# Editing a nanobody against an M67 family metallopeptidase

The target is an M67 family metallopeptidase from Cyanobacteriota.

Target sequence: MNSRVLQLLAHHQEMICHHGESTYPEECCGLILGRLGREGKTVIEIIPTENAWNSQGHDLTGEQIVESTRRRYAIDPQVMLQAQKTARDRGLNIIGIYHSHPDHPAIPSECDRLYAWAEYSYIIVSVNNGKAGTVKSWSLDEHDQFQPESIKKII

Starting nanobody, numbered sequentially: EVQLLESGGGEVQPGGSLRLSCAASGFSFRIAVLSWYRQAPGKQREWVSTIDFMDSTDYAESVKGRFTISRDNAKNTLYLQMSSLRAEDTAVYYCAAGKQPFLVTNPEDESSYDYWGQGTLVTVKP

Co-folded model of the target and the binder:
């Protein structure tokens, strides 16, 4: 039995799926605000964000984009700062990040793993030919390997 | 670098219709919270309508059933379809954008919006 649980509302999943469809064939991304509890994490709010990948005229590393080995999403550090401040003001935490995989499974890439934070949940939605499909959640174990999380939809 | 450019204003008879457009650039239109405001001569600017990134819409009581807000993400354009126009609808109409949806806690509050257009005049003849 997987002890990793992420609780969310159907509306939270609808927002993520809609965002992923609206940016297809590009990746979407956003933040997950919520609370940590004894039975796992609870999503309180989904925050769609601009994908800052290429919005600044070049990649975030200043190097040529190597499509096959790099993730295609980024969240602006200023947006992260504002989100952290908003979360504190509301008694919430940033508990994760979501992004879409256009025409690929909802499984983390090696790029996803390399840039992941151990404390965060990572929701991935596959978007196949413009239509959202599988939604999965993942978090790093103590060996920096992604393990699946159970998504428990609450009403 | 951010631009919001309204168009489609003009003179119209009572009971007539107009469609306003707001062409947007320089921010992520698809996730923004977008609103129309209006300012009648001698009055404070007032909220008219809002659309969020899920296409959920809301309207001021004075325009419900007569005005329809919509957006076209492919064209980065916000619309306001106005019908059954009345003399009290005479105003300069502004589009406004809150580029960070989580910061738009009250869509009717002007301080929620980062960017504003210059406005387009709608005149409904007496």
């Amino acid at each position: 039995m997987n002890s990793r649980v992420l609780q969310l509302l159907a509306h939270h999943q609808e927002m993520i799926c809609h965002h992923g469809e609206s940016t297809y064939p590009e990746e979407c991304c956003g933040l997950i605000l919520g609370r940590l509890g004894r039975e796992g994490k609870t999503v309180i709010e989904i925050i769609p964000t601009e994908n800052a990948w290429n919005s600044q005229g070049h990649d975030l590393t200043g190097e040529q984009i190597v499509e096959s080995t790099r993730r295609r999403y980024a969240i602006d550090p200023q947006v992260m700062l504002q989100a952290q401040k908003t979360a504190r003001d509301r008694g919430l935490n940033i508990i994760g990040i979501y992004h879409s995989h256009p025409d690929h499974p909802a499984i983390p890439s090696e790029c996803d793993r390399l840039y992941a934070w151990a404390e965060y949940s990572y929701i991935i939605v596959s978007v196949n030919n413009g239509k959202a499909g599988t939604v999965k959640s993942w978090s790093l174990d103590e060996h920096d390997q992604f393990q699946p999380e159970s998504i428990k939809k609450i009403i | 670098e951010v631009q919001l450019l309204e168009s489609g204003g003009g003179e119209v008879q009572p009971g007539g219709s107009l469609r306003l457009s707001c062409a947007a650039s320089g921010f992520s239109f698809r996730i923004a919270v977008l609103s129309w405001y209006r300012q009648a001569p001698g009055k404070q600017r007032e909220w008219v309508s809002t659309i969020d990134f899920m296409d959920s819409t809301d309207y001021a009581e004075s325009v419900k059933g007569r005005f329809t807000i919509s957006r076209d993400n492919a064209k980065n354009t916000l619309y306001l379809q106005m019908s059954s126009l009345r003399a009290e609808d005479t105003a300069v109409y502004y589009c406004a954008a809150g580029k960070q949806p989580f910061l738009v806690t009250n869509p009717e509050d002007e301080s929620s919006y980062d960017y504003w257009g210059q406005g387009t005049l709608v005149t409904v003849k007496p």

All structures here, and all verdicts on whether an edit strengthens, weakens or preserves binding, are computed rather than measured.

## 1. F102->M

In the binder's CDR3, F102 lies against target residues I47, V79, Q82, A83 and T86. Is the F102->M variant worth pursuing for binding?

Prediction: Not for binding, which is about unchanged. Methionine reaches only I47 and A83. Elsewhere, binder F53 gains contact with target H19, while binder I31 loses target E50. A flexible hydrophobic side chain may be enough for this largely nonpolar patch. The starting design remains the parent sequence.

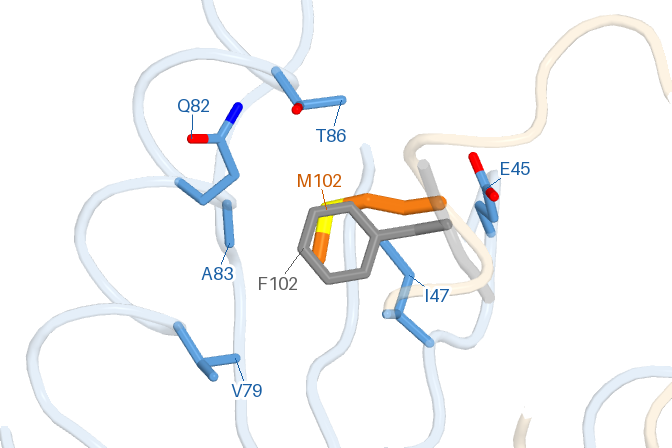
F102->M beside target I47, V79, Q82, A83 and T86, with the old side chain gray, the new one orange and target residues blue. The close-ups each come from a single predicted structure, whose polar contacts are dashed; only those that persist from model to model count as bonds in the text.

## 2. F53->M

F53, in CDR2, rests on target M15, H18 and P48 and makes a backbone hydrogen bond to H18. Does F53->M reduce the binder's affinity for the target?

Prediction: Yes, affinity seems to decrease. The variant has no reliably modelled placement, so its contacts are unknown. Perhaps methionine cannot replace the broad, rigid face of the ring. F53 stays.

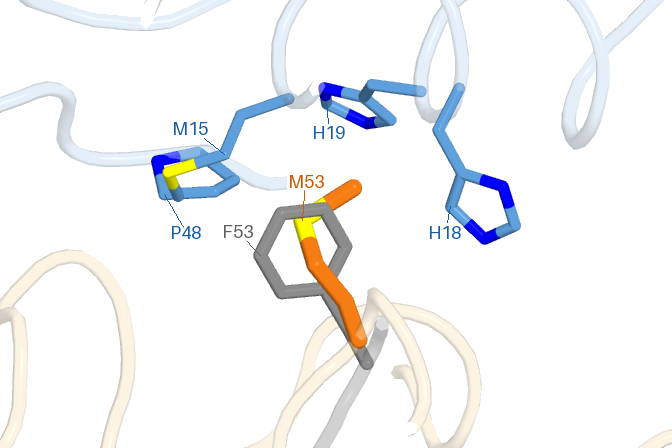
F53->M with target M15, H18, H19 and P48.

## 3. K99->R

K99, in CDR3, makes no lasting contact with the target. Does K99->R render the binder less effective at binding?

Prediction: No, it is expected to be more effective. Arginine lies against target E50 and forms a salt bridge with it, and binder F53 picks up target H19. Both side chains are positive, so the gain probably reflects arginine's longer reach and broader charged group. R99 joins the parent sequence.

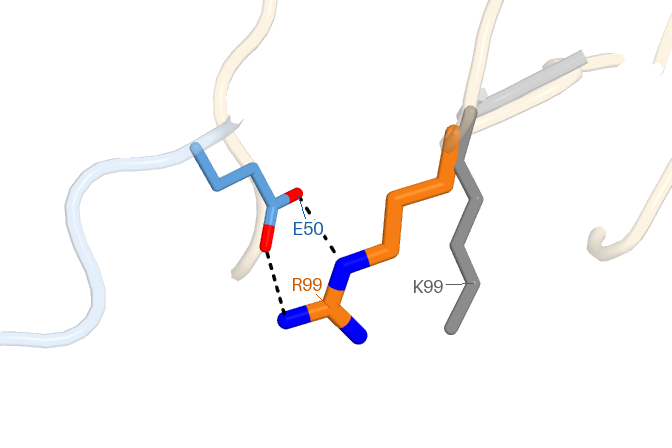
K99->R with target E50.

## 4. R30->T

In CDR1, R30 touches target S22 and T23 and hydrogen-bonds to the backbone of S22. Is the R30->T variant worth pursuing?

Prediction: Yes, it is predicted to bind better. Threonine still touches S22 but gives up T23 and the hydrogen bond, so the contacts do not explain the gain. A short side chain may simply cost less to hold still. T30 is carried forward.

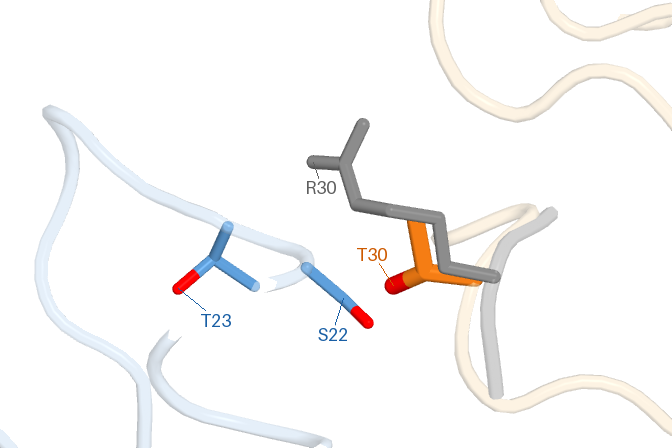
R30->T with target S22 and T23.

## 5. G98->A

G98, in CDR3, has no consistent partner on the target. Does G98->A reduce affinity?

Prediction: No, computed affinity seems steady. Alanine finds no partner either, and the loop apparently tolerates the extra methyl group. The parent sequence keeps G98.

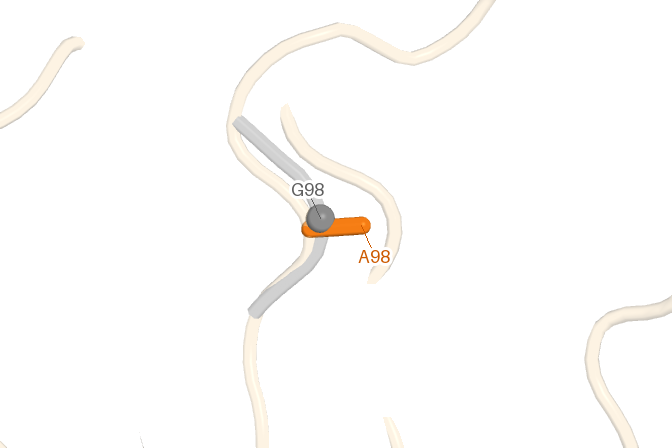
G98->A, with no target residue near enough to draw.

## 6. I31->T

I31, in CDR1, nestles among target H19, P48, T49 and E50. Does I31->T make the binder less effective?

Prediction: Yes, far less effective in the model. Threonine retains only H19. Target E50 also loses its hydrogen bond with binder S28 and its packing against binder R99. The smaller, more polar residue likely underfills the site and loosens its neighbours. I31 stays.

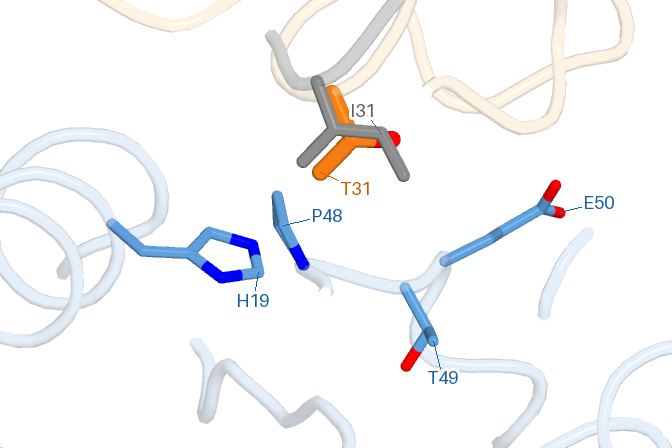
I31->T with target H19, P48, T49 and E50.

## 7. S28->P

In the parent sequence, S28 of CDR1 touches target E50 and makes a backbone hydrogen bond to it. Is S28->P worth pursuing for binding?

Prediction: No, it is predicted to bind far worse. Proline still touches E50, but the hydrogen bond disappears, as does binder R99's packing against E50. Proline lacks a backbone NH and restricts loop shape, and either could be responsible. S28 is retained.

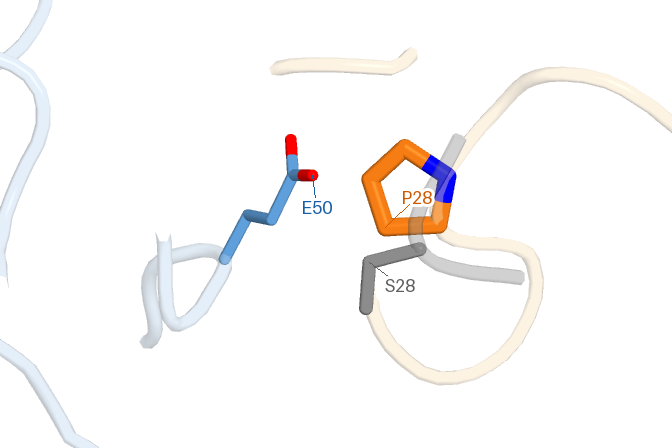
S28->P with target E50.

## 8. M54->D

M54, in CDR2, leans on M15 and H18 of a target helix. Does M54->D reduce the binder's affinity?

Prediction: Yes, computed affinity falls sharply. No bound arrangement is certain enough to show new contacts. A short, charged aspartate is probably costly to strip of water beside the target's nonpolar M15. M54 stays.

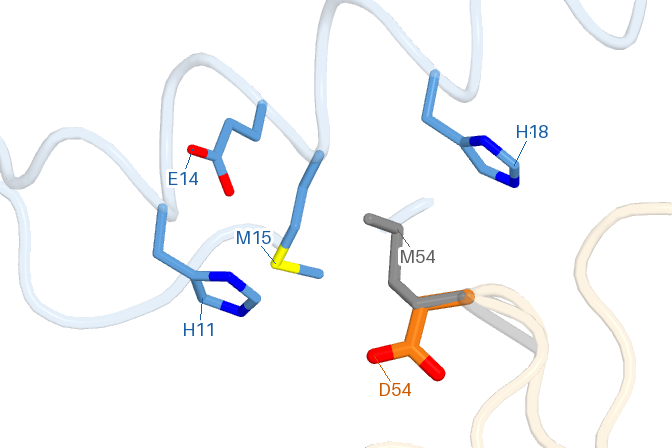
M54->D overlaid on the parent's pose, with target H11, E14, M15 and H18.

## 9. M54->F

Phenylalanine puts an aromatic ring where binder M54 meets target M15 and H18. Does M54->F render the binder less effective?

Prediction: Yes, it is expected to be much less effective. The ring keeps H18 and reaches target H11 but loses M15. Hydrophobicity alone seems insufficient, and methionine's slim, flexible shape may fit the helix better. The edit is dropped.

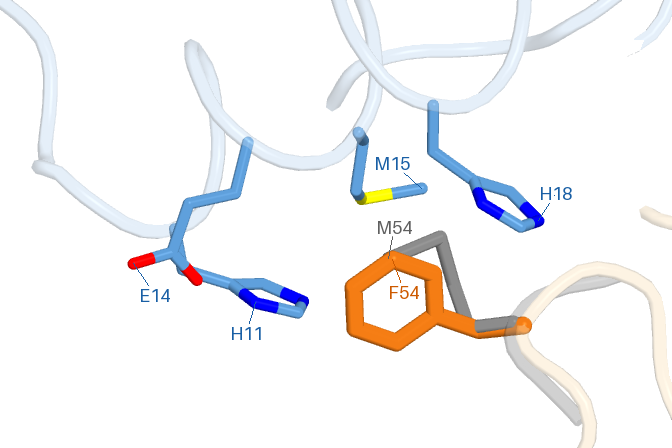
M54->F with target H11, E14, M15 and H18.

## 10. Q100->F

Q100, in CDR3, only grazes target E50, V79 and Q82. Is the Q100->F variant worth pursuing?

Prediction: No, modelled binding is worse. The ring settles against V79, but target E50 loses its hydrogen bond with binder S28 and its packing with binder R99. Binder T30 also leaves target S22. The added bulk may shift the binder, gaining a local contact at the expense of others. Q100 stays.

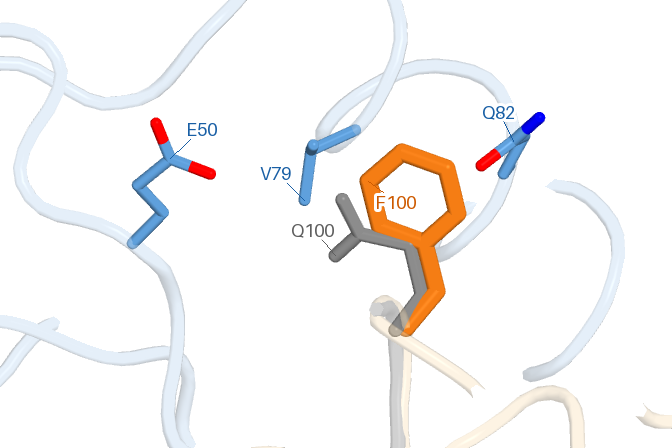
Q100->F with target E50, V79 and Q82.

## 11. F27->N

F27, in CDR1, makes only glancing contact with target E50. Does F27->N reduce affinity?

Prediction: Yes, predicted affinity drops steeply, and the variant cannot be placed on the target with confidence. So faint a contact hardly explains this. The ring may instead support CDR1 from within, as aromatic residues here often do in antibodies. F27 is retained.

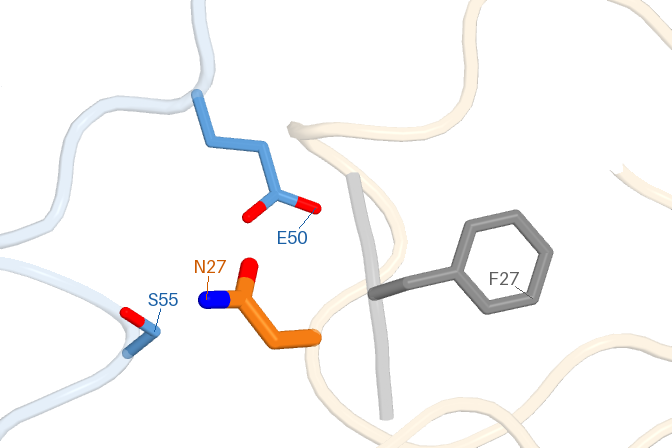
F27->N overlaid on the parent's pose, with target E50 and S55.

## 12. S56->R

S56, in CDR2, has no stable contact with the target. Does S56->R make the binder less effective?

Prediction: No, it is modelled as more effective. Arginine just brushes target H11, which is little to account for the gain. Longer-range attraction to acidic target residues, such as E14 on the same helix, is one possibility, though no salt bridge appears. R56 enters the parent sequence.

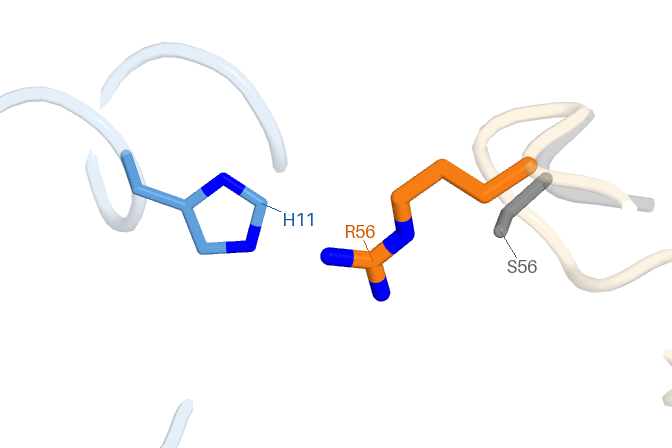
S56->R with target H11.

## 13. P101->S

P101, in CDR3, lightly touches target P48. Is P101->S worth pursuing for binding?

Prediction: No, it is expected to bind worse. Serine touches P48 just as lightly, so the contacts offer no explanation. Proline's rigidity may help shape the loop beside binder F102. P101 stays.

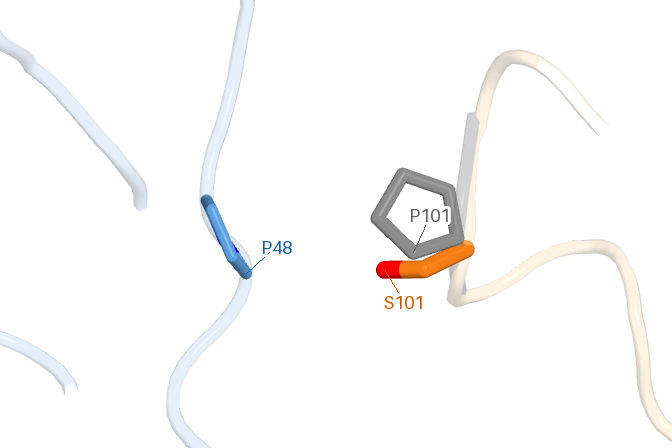
P101->S with target P48.

## 14. R56->I

The binder's R56 sits at the edge of the interface, skimming target H11. Does R56->I reduce affinity?

Prediction: Yes, computed affinity seems to decrease. Isoleucine makes no lasting target contact. Since both serine and isoleucine trail arginine, length or positive charge probably matters here. R56 is kept.

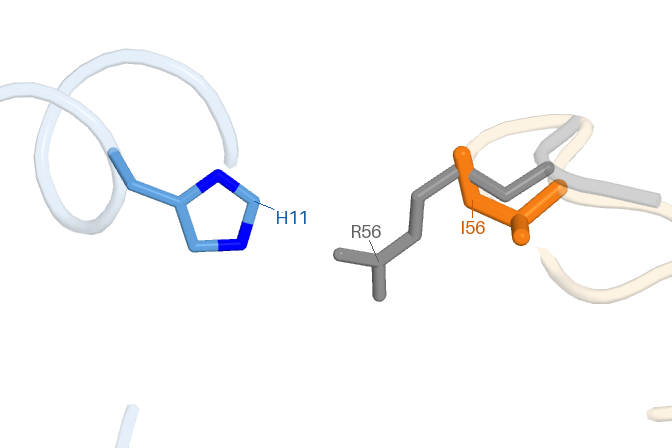
R56->I with target H11.

## 15. F102->H

Binder F102 still covers target I47, V79, Q82, A83 and T86. Does F102->H render the binder less effective?

Prediction: Yes, it is predicted to be less effective. Histidine holds only I47 and T86. Methionine also sheds contacts here, yet without a clear penalty, so histidine's polarity is a likelier cause than lost coverage alone. F102 stays.

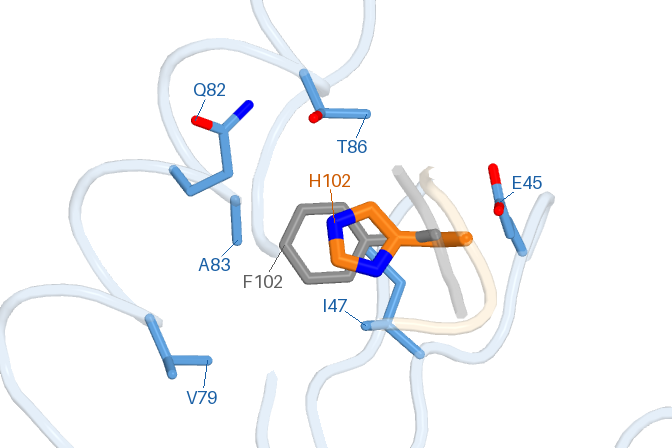
F102->H with target I47, V79, Q82, A83 and T86.

## 16. M54->F

With R56 now nearby in the parent sequence, binder M54 continues to rest on target M15 and H18. Is M54->F worth pursuing in this setting?

Prediction: No, modelled binding is far worse. This time the ring keeps both M15 and H18 and adds target E14, so lost contacts are not the explanation. A poor fit for the bulky, rigid ring would account for both phenylalanine variants. M54 is retained.

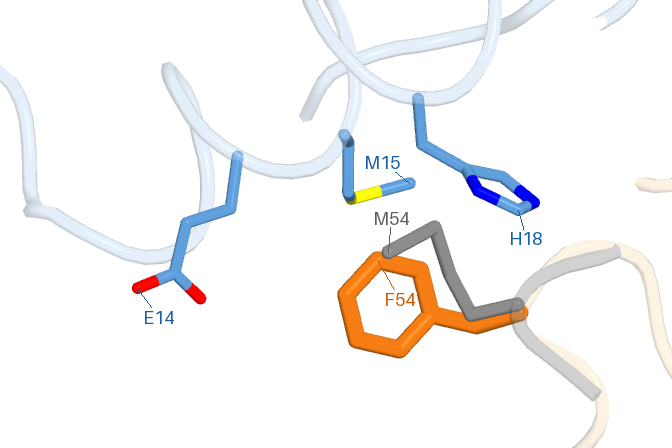
M54->F with target E14, M15 and H18.

## 17. R99->I

Binder R99 lies against target E50 and forms a salt bridge with it. Does R99->I reduce the binder's affinity?

Prediction: Yes, expected affinity decreases greatly. Isoleucine has no consistent target contact, and binder F102 loses target V79. A short, branched, uncharged side chain cannot pair with glutamate and may also disturb CDR3. R99 stays.

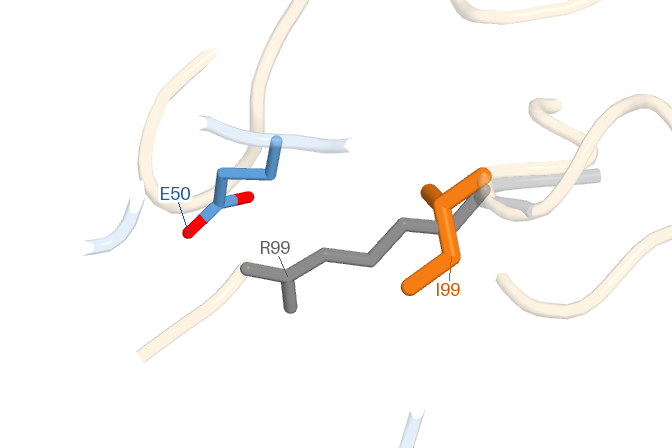
R99->I with target E50.

## What this target wants from a binder

The best design carries R30->T + S56->R + K99->R. It is predicted to bind far better than the starting nanobody, with moderate confidence in its modelled interface.

Final sequence: EVQLLESGGGEVQPGGSLRLSCAASGFSFTIAVLSWYRQAPGKQREWVSTIDFMDRTDYAESVKGRFTISRDNAKNTLYLQMSSLRAEDTAVYYCAAGRQPFLVTNPEDESSYDYWGQGTLVTVKP

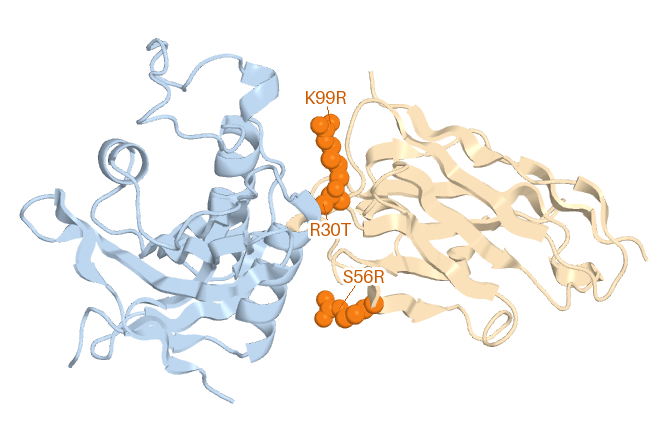
The final complex, with the target pale blue, the binder pale orange and the side chains changed by R30->T + S56->R + K99->R as orange spheres.

The predictions favor a mostly hydrophobic interface with a well-placed salt bridge, carried by binder positions 31, 53, 54, 99 and 102. Isoleucine at 31 fits among target H19, P48, T49 and E50. Phenylalanine at 53 and slender methionine at 54 cover the target helix around M15 and H18. Arginine at 99 pairs with target E50, which neither lysine nor isoleucine does. Position 102 suits a nonpolar side chain facing target I47 and A83, with phenylalanine and methionine about equal.

Around this core, the predictions favor threonine at binder position 30 and arginine at 56, along with keeping F27, S28, Q100 and P101, which may support the shape and placement of the loops. They argue against polar replacements at 27, 31, 54, 101 and 102, phenylalanine at 54 or 100, proline at 28, and giving up the ring at 53 or the arginine at 56 or 99.